# Editing a minibinder against an Hsp20 family protein

The target is an Hsp20/alpha crystallin family protein from a Planctomycetales bacterium, possibly a single domain: MAERHSFFVPTRHPCAPDWQPPVDVYRCPRGWLVKVDLAGVRRDEIRVSCRQRQLVITGERRDCRVIDGQQAYSMEICYSQFERRIELPVEIEQLDIQVDYRDGMLLISLSQEGSS

The starting binder has 64 residues: PPPEYTVILRELEDGSLEIEFRRGGETLFIITFDAEMYARIKSRLKAFVKRMLRNAVEREERRQ

Structure prediction before any mutation:
Amino acid sequence: MAERHSFFVPTRHPCAPDWQPPVDVYRCPRGWLVKVDLAGVRRDEIRVSCRQRQLVITGERRDCRVIDGQQAYSMEICYSQFERRIELPVEIEQLDIQVDYRDGMLLISLSQEGSS
Amino acid sequence: PPPEYTVILRELEDGSLEIEFRRGGETLFIITFDAEMYARIKSRLKAFVKRMLRNAVEREERRQ
Repeated sequence: MAERHSFFVPTRHPCAPDWQPPVDVYRCPRGWLVKVDLAGVRRDEIRVSCRQRQLVITGERRDCRVIDGQQAYSMEICYSQFERRIELPVEIEQLDIQVDYRDGMLLISLSQEGSS
Repeated sequence: PPPEYTVILRELEDGSLEIEFRRGGETLFIITFDAEMYARIKSRLKAFVKRMLRNAVEREERRQ
């Protein structure tokens, strides 16, 4: 449990994520739909990791600043490493998985198929 | 010419399996199974990949 001093300090601590993306989880008749807001993140910088009953969404959002002549006035957008963990009430290995990324939104569909 | 779909499988140093789905040289998505889950799905991996690819192709073609 490394919750204390690492995860939002501007740091050299490589294990802590800098931010957690917002997530919606929907229960569907045949499974689940997980929706993750990753606006500004490139497709190749997103990793959807599956383990037992968890989805773990990790990656990096790069800041594409134009520095010349800029001064910060108000800053709310988080950048750099992100991580979000989503626990489901079922084992993911038994589900069919579909992943789609469009318009900054990651969609993960987990559904039961006709497997025995 | 129709776009090419490719799938790249990489076993990572920690024993997990990374699968990248691509269309026309661009990444569609990347999914990873940790070592424990990879071991449990290994015998069905081909079926998992085929279903994910088929669904991705159908989705991308509807967008055209």

The site centers on two target strands, Ile46 to Arg51 and Asp96 to Arg102. The binder's third strand pairs with the former, helix 1 lies near the target's Ile92 and Glu93, and helix 2 follows the latter.

All structures and outcomes here come from computational prediction, not laboratory measurement. Each mutant is made from, and compared with, the working design, meaning the best so far.

## 1. R63N

Problem: In helix 2, binder Arg63 forms a salt bridge with target Asp100 but also lies against positively charged Arg102. What does asparagine do here?

Solution: Predicted affinity is essentially unchanged, and Arg63 stays. Asn63 hydrogen-bonds to Arg102; that bond and relief from repulsion may offset the lost salt bridge.

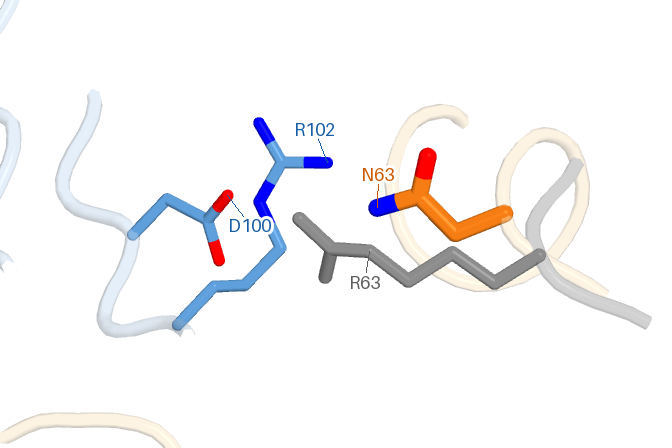
R63N near Asp100 and Arg102, with the old side chain gray, the new one orange and target residues blue. Each close-up shows one of several predicted models, with close polar atoms joined by dashes; the text counts only contacts that most of the models share.

## 2. F33K

Problem: Binder Phe33, in strand 3, rests on target Cys50 and Ile97. How does lysine compare?

Solution: The mutant ranks far worse and is dropped. It cannot be placed reliably on the target, probably because a charge suits this hydrophobic patch poorly.

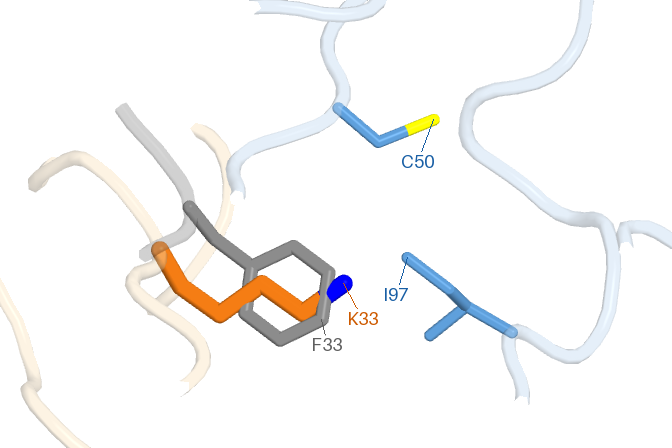
F33K beside target Cys50 and Ile97.

## 3. R59H

Problem: From helix 2, binder Arg59 hydrogen-bonds to the backbone of target Val99 and forms a salt bridge with Asp100. What follows from a change to histidine?

Solution: Predicted affinity decreases, so Arg59 stays. His59 hydrogen-bonds to Gln98 and Asp100, which apparently cannot replace the salt bridge and backbone bond.

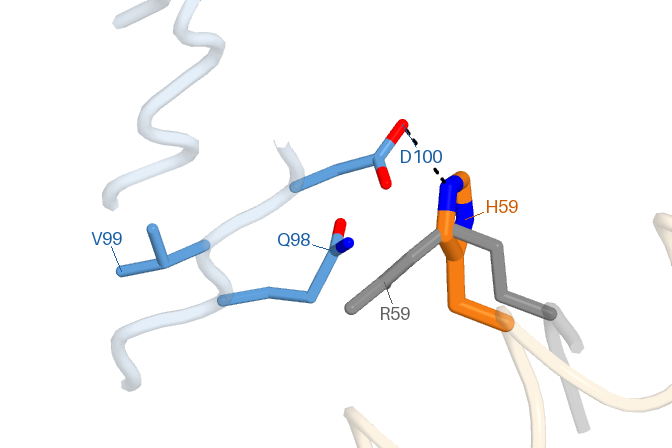
R59H with target Gln98, Val99 and Asp100.

## 4. R40M

Problem: Binder Arg40, in helix 1, forms salt bridges with target Glu91 and Glu93. How does methionine fare?

Solution: The predicted effect is strongly negative, and the edit is discarded. Met40 still touches Glu93, but the salt bridges vanish and the binder shifts, suggesting that the charge helps position it.

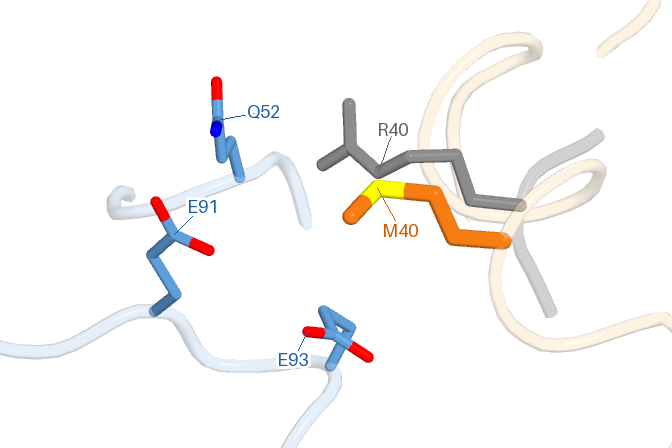
R40M near target Gln52, Glu91 and Glu93.

## 5. I41Y

Problem: Binder Ile41, in helix 1, only grazes target Glu93. What happens with tyrosine?

Solution: This mutant ranks worse and is set aside. Tyr41 packs against Glu93, but binder Ile31 trades target Val48, Cys50 and Ile97 for Val99. The bulky ring may disturb the hydrophobic packing nearby.

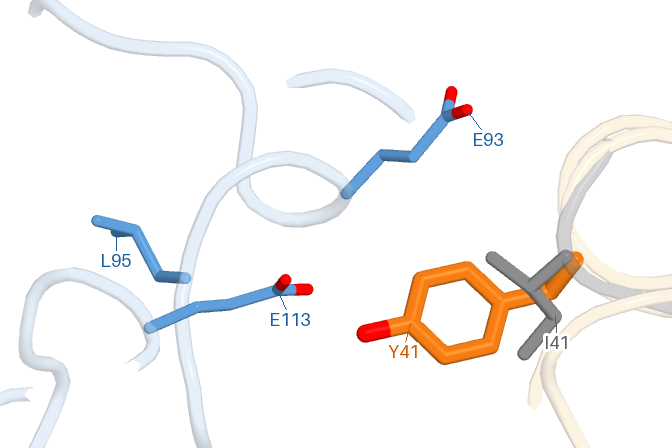
I41Y with target Glu93, Leu95 and Glu113.

## 6. M37L

Problem: In helix 1, binder Met37 contacts target Cys50, Ile92 and Glu93. What does leucine change?

Solution: Predicted affinity increases, and M37L enters the working design. Leu37 touches Cys50, Arg51 and Glu93. Its branched, less flexible side chain may fit this spot more snugly.

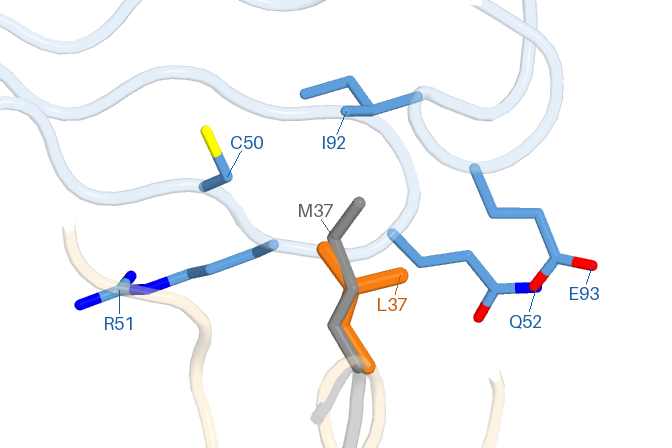
M37L among target Cys50, Arg51, Gln52, Ile92 and Glu93.

## 7. N55H

Problem: Binder Asn55, in helix 2, leans on target Gln98. How does histidine compare?

Solution: The edit is predicted to boost binding and is carried forward. His55 also leans on Gln98, while binder Arg59 loses a hydrogen bond to that residue. The contacts alone do not explain the gain.

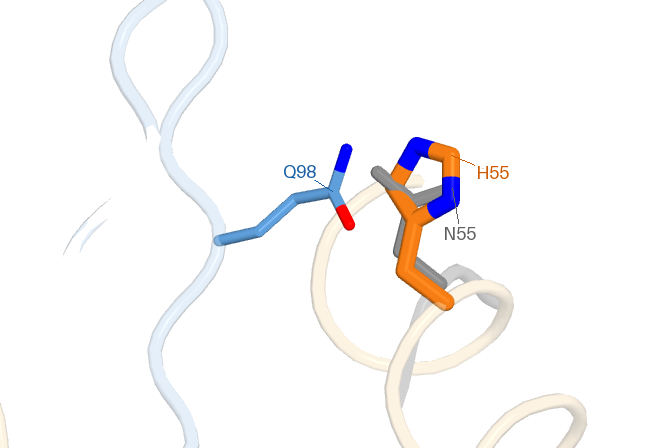
N55H beside target Gln98.

## 8. I31V

Problem: From strand 3, binder Ile31 packs against target Val48, Cys50 and Ile97. What is the effect of valine, one carbon smaller?

Solution: Predicted affinity decreases sharply, so Ile31 remains. Val31 only brushes Val48, Cys50 and Val99, and is probably too short to fill the space between the target strands.

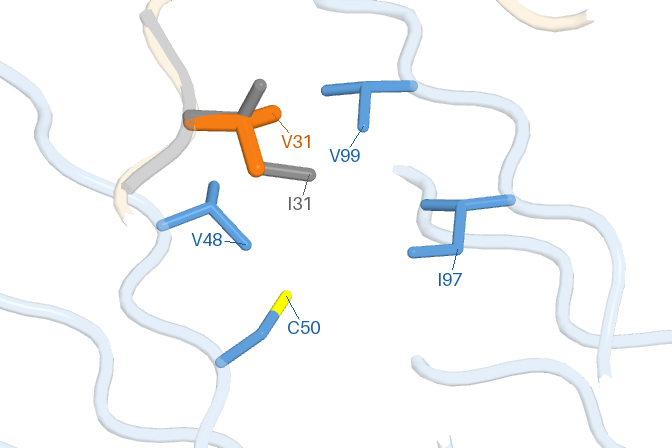
I31V with target Val48, Cys50, Ile97 and Val99.

## 9. L37T

Problem: In the working design, helix 1 sets Leu37 against target Cys50, Arg51, Ile92 and Glu93. How does threonine do?

Solution: It ranks worse, and leucine stays. Thr37 reaches only Glu93. Binder Glu36 gains a hydrogen bond to target Gln52, seemingly too little to repay the lost hydrophobic contact.

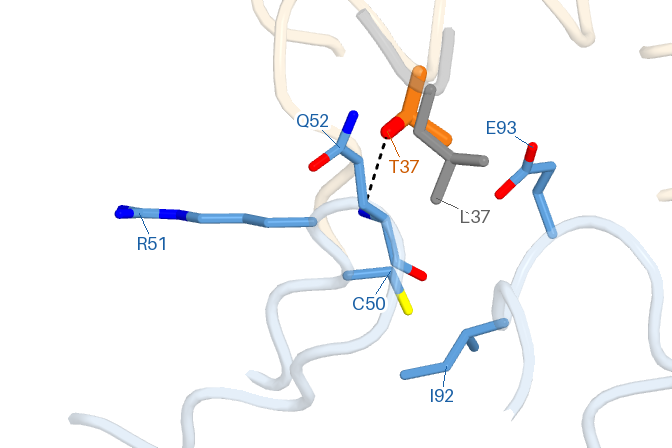
L37T among target Cys50, Arg51, Gln52, Ile92 and Glu93.

## 10. I30T

Problem: Binder Ile30, in strand 3, lies against target Asp44 and Arg47 and pairs its backbone with Val48. What does threonine do?

Solution: The predicted effect is strongly negative, and the edit is dropped. No dependable bound structure emerges. Threonine keeps the branched shape, so isoleucine's larger nonpolar surface likely matters.

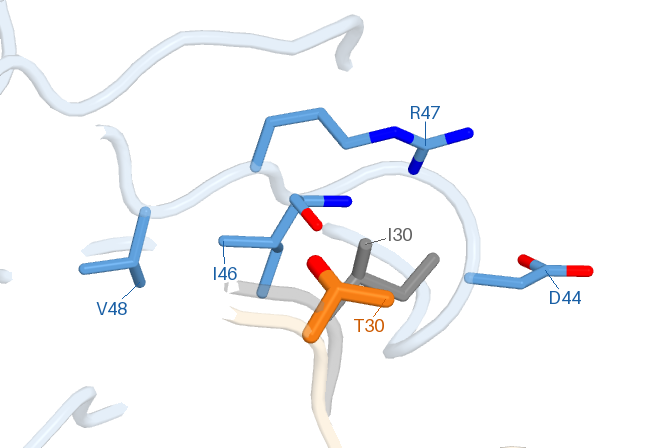
I30T, overlaid on the earlier design's pose, with target Asp44, Ile46, Arg47 and Val48.

## 11. T32H

Problem: Binder Thr32, in strand 3, makes backbone hydrogen bonds with target Val48 and Cys50 and touches Ser49. What changes with histidine?

Solution: The mutant ranks about level, so the working design stands. His32 keeps these contacts and adds a hydrogen bond to Ser49, which may merely replace bonds to water.

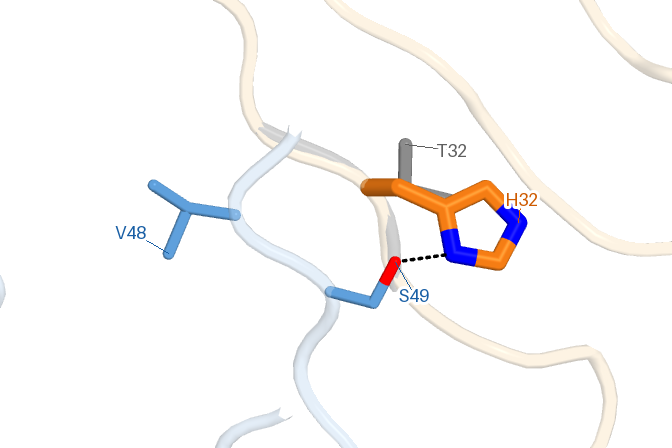
T32H beside target Val48 and Ser49.

## 12. L37M

Problem: Binder Leu37 contacts target Cys50, Arg51, Ile92 and Glu93. With His55 now in the binder, what does restoring methionine do?

Solution: It is predicted to diminish binding, and Leu37 is retained. Met37 keeps the other contacts but misses Arg51, again suggesting that leucine's shape fits better.

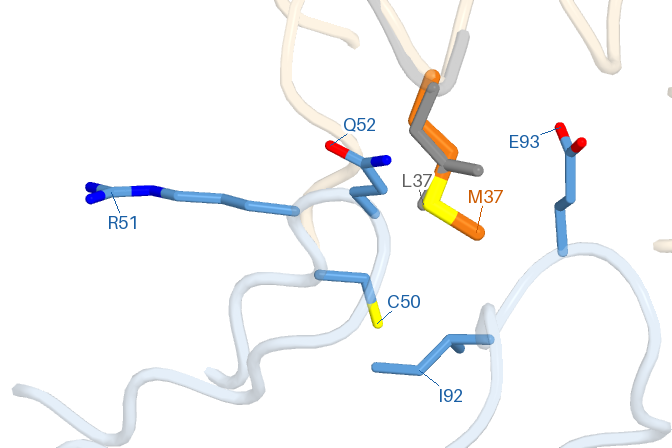
L37M among target Cys50, Arg51, Gln52, Ile92 and Glu93.

## 13. T32I

Problem: Binder Thr32 touches target Ser49 while its backbone pairs with Val48 and Cys50. How does isoleucine fare?

Solution: The predicted effect is positive, and T32I joins the working design. Ile32 keeps those contacts and also reaches Arg47, although binder Phe33 and Met52 lose touch with target Ile97. A strand-favoring, nonpolar side chain against arginine's carbon stem plausibly explains the gain.

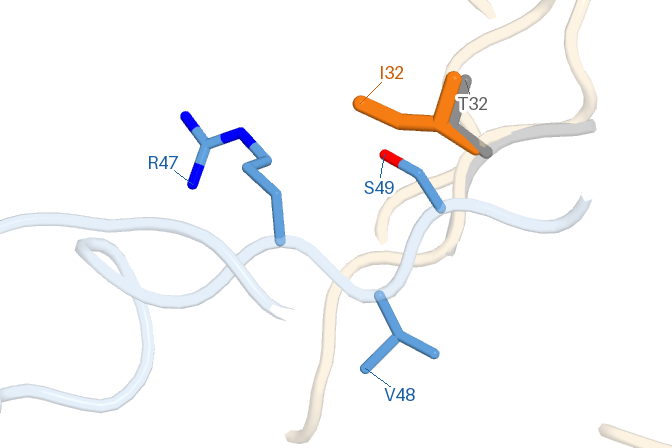
T32I with target Arg47, Val48 and Ser49.

## 14. H55F

Problem: Binder His55, in helix 2, rests on target Gln98. How does phenylalanine compare?

Solution: Predicted affinity decreases, so His55 stays. Phe55 touches Gln98 too, leaving the cause unclear. Given the asparagine result, this spot may prefer a side chain that is both a ring and polar.

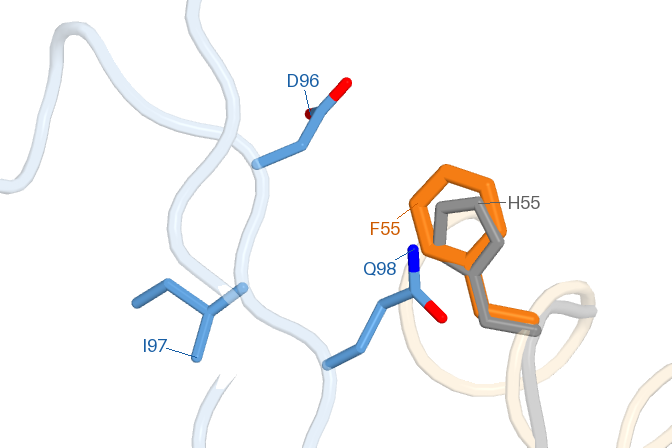
H55F near target Asp96, Ile97 and Gln98.

## 15. R40Y

Problem: In the working design, helix 1 residue Arg40 packs against target Glu93 and forms a salt bridge with it. What happens with tyrosine?

Solution: The mutant ranks far worse and is discarded. Its position on the target is uncertain. As with methionine, losing the positive charge is the likely cause.

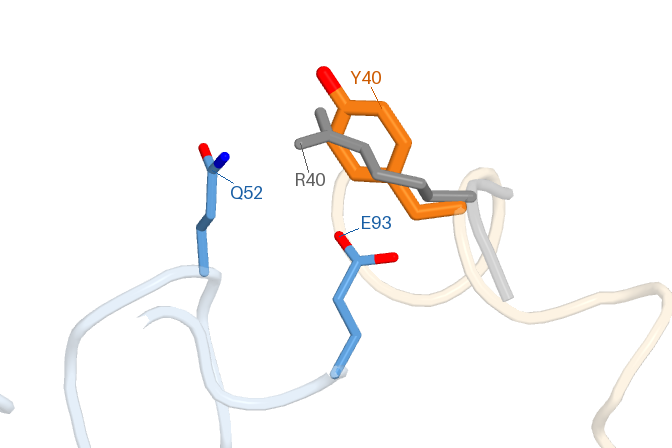
R40Y, overlaid on the earlier design's pose, with target Gln52 and Glu93.

## 16. E60Y

Problem: Binder Glu60, in helix 2, sits close to target Asp100, another negative charge. What is the effect of tyrosine?

Solution: The edit is predicted to diminish binding and is not kept. Tyr60 finds no lasting target contact, while binder Phe33 and Met52 regain target Ile97. These contacts leave the decline unexplained, though Glu60 may help steady neighboring binder arginines.

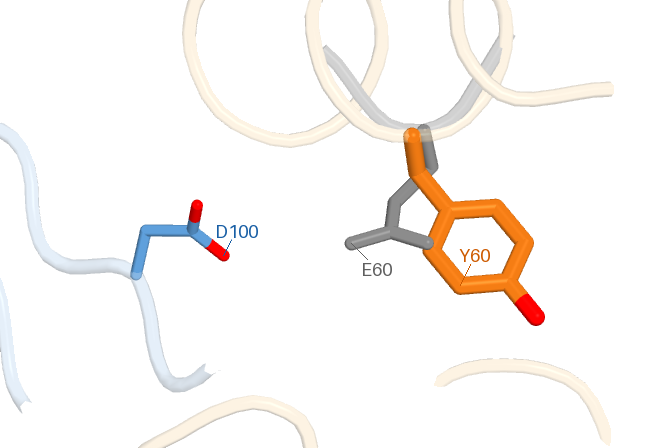
E60Y near target Asp100.

## 17. I30S

Problem: Strand 3 holds binder Ile30 against target Asp44 and Arg47, its backbone bonded to Val48. How does serine do?

Solution: Predicted affinity decreases steeply, and Ile30 remains. Ser30 hardly reaches Val48, and binder Thr27 loses target Arg43. As with threonine, a smaller polar residue seems unable to support the strand pairing.

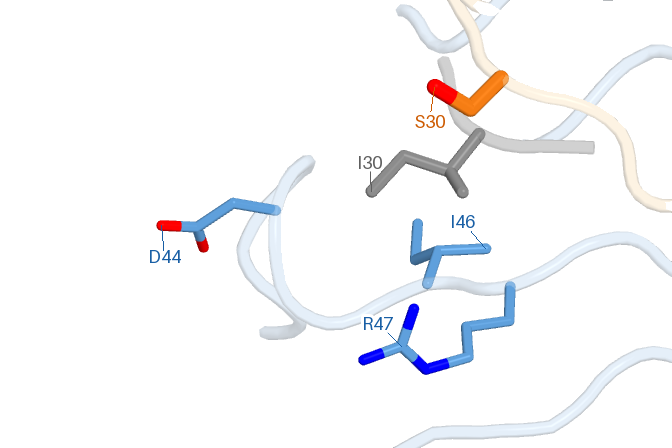
I30S with target Asp44, Ile46 and Arg47.

## The final design

The best design carries M37L, N55H and T32I: PPPEYTVILRELEDGSLEIEFRRGGETLFIIIFDAELYARIKSRLKAFVKRMLRHAVEREERRQ

It ranks far better than the start, and its interface is predicted with confidence.

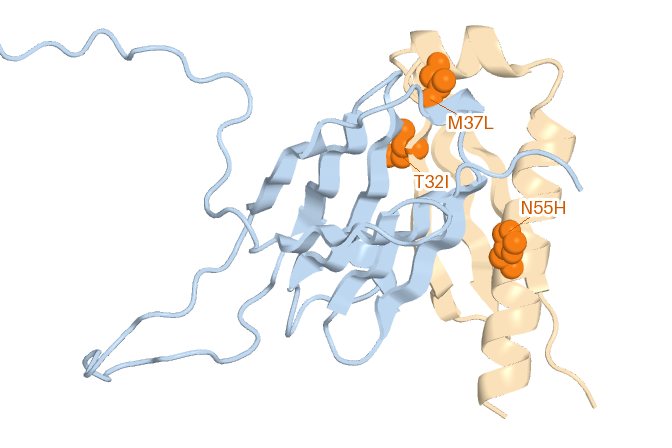
The final complex, with the target pale blue, the binder pale orange and the changed side chains as orange spheres.

## What the target wants

The predictions favor a binder strand paired with the backbone of target Val48 and Cys50 and lined with large hydrophobic side chains. Binder Ile30 and Ile32 cover target Arg47, Ile31 reaches Val48, Cys50 and Ile97, and Phe33 rests on Cys50. Beside them, leucine at binder position 37 is preferred to methionine or threonine.

Around this core, the predictions favor binder arginines at 40 and 59, facing target Glu93 and Asp100, and histidine at 55 against Gln98. Binder position 63 accepts arginine or asparagine.

Edits to avoid, by these predictions, are small polar residues at binder position 30, a shorter side chain at 31, lysine at 33, loss of the arginine at 40 or 59, and tyrosine at 41 or 60. An added hydrogen bond or the removal of a like charge does not by itself ensure higher predicted affinity.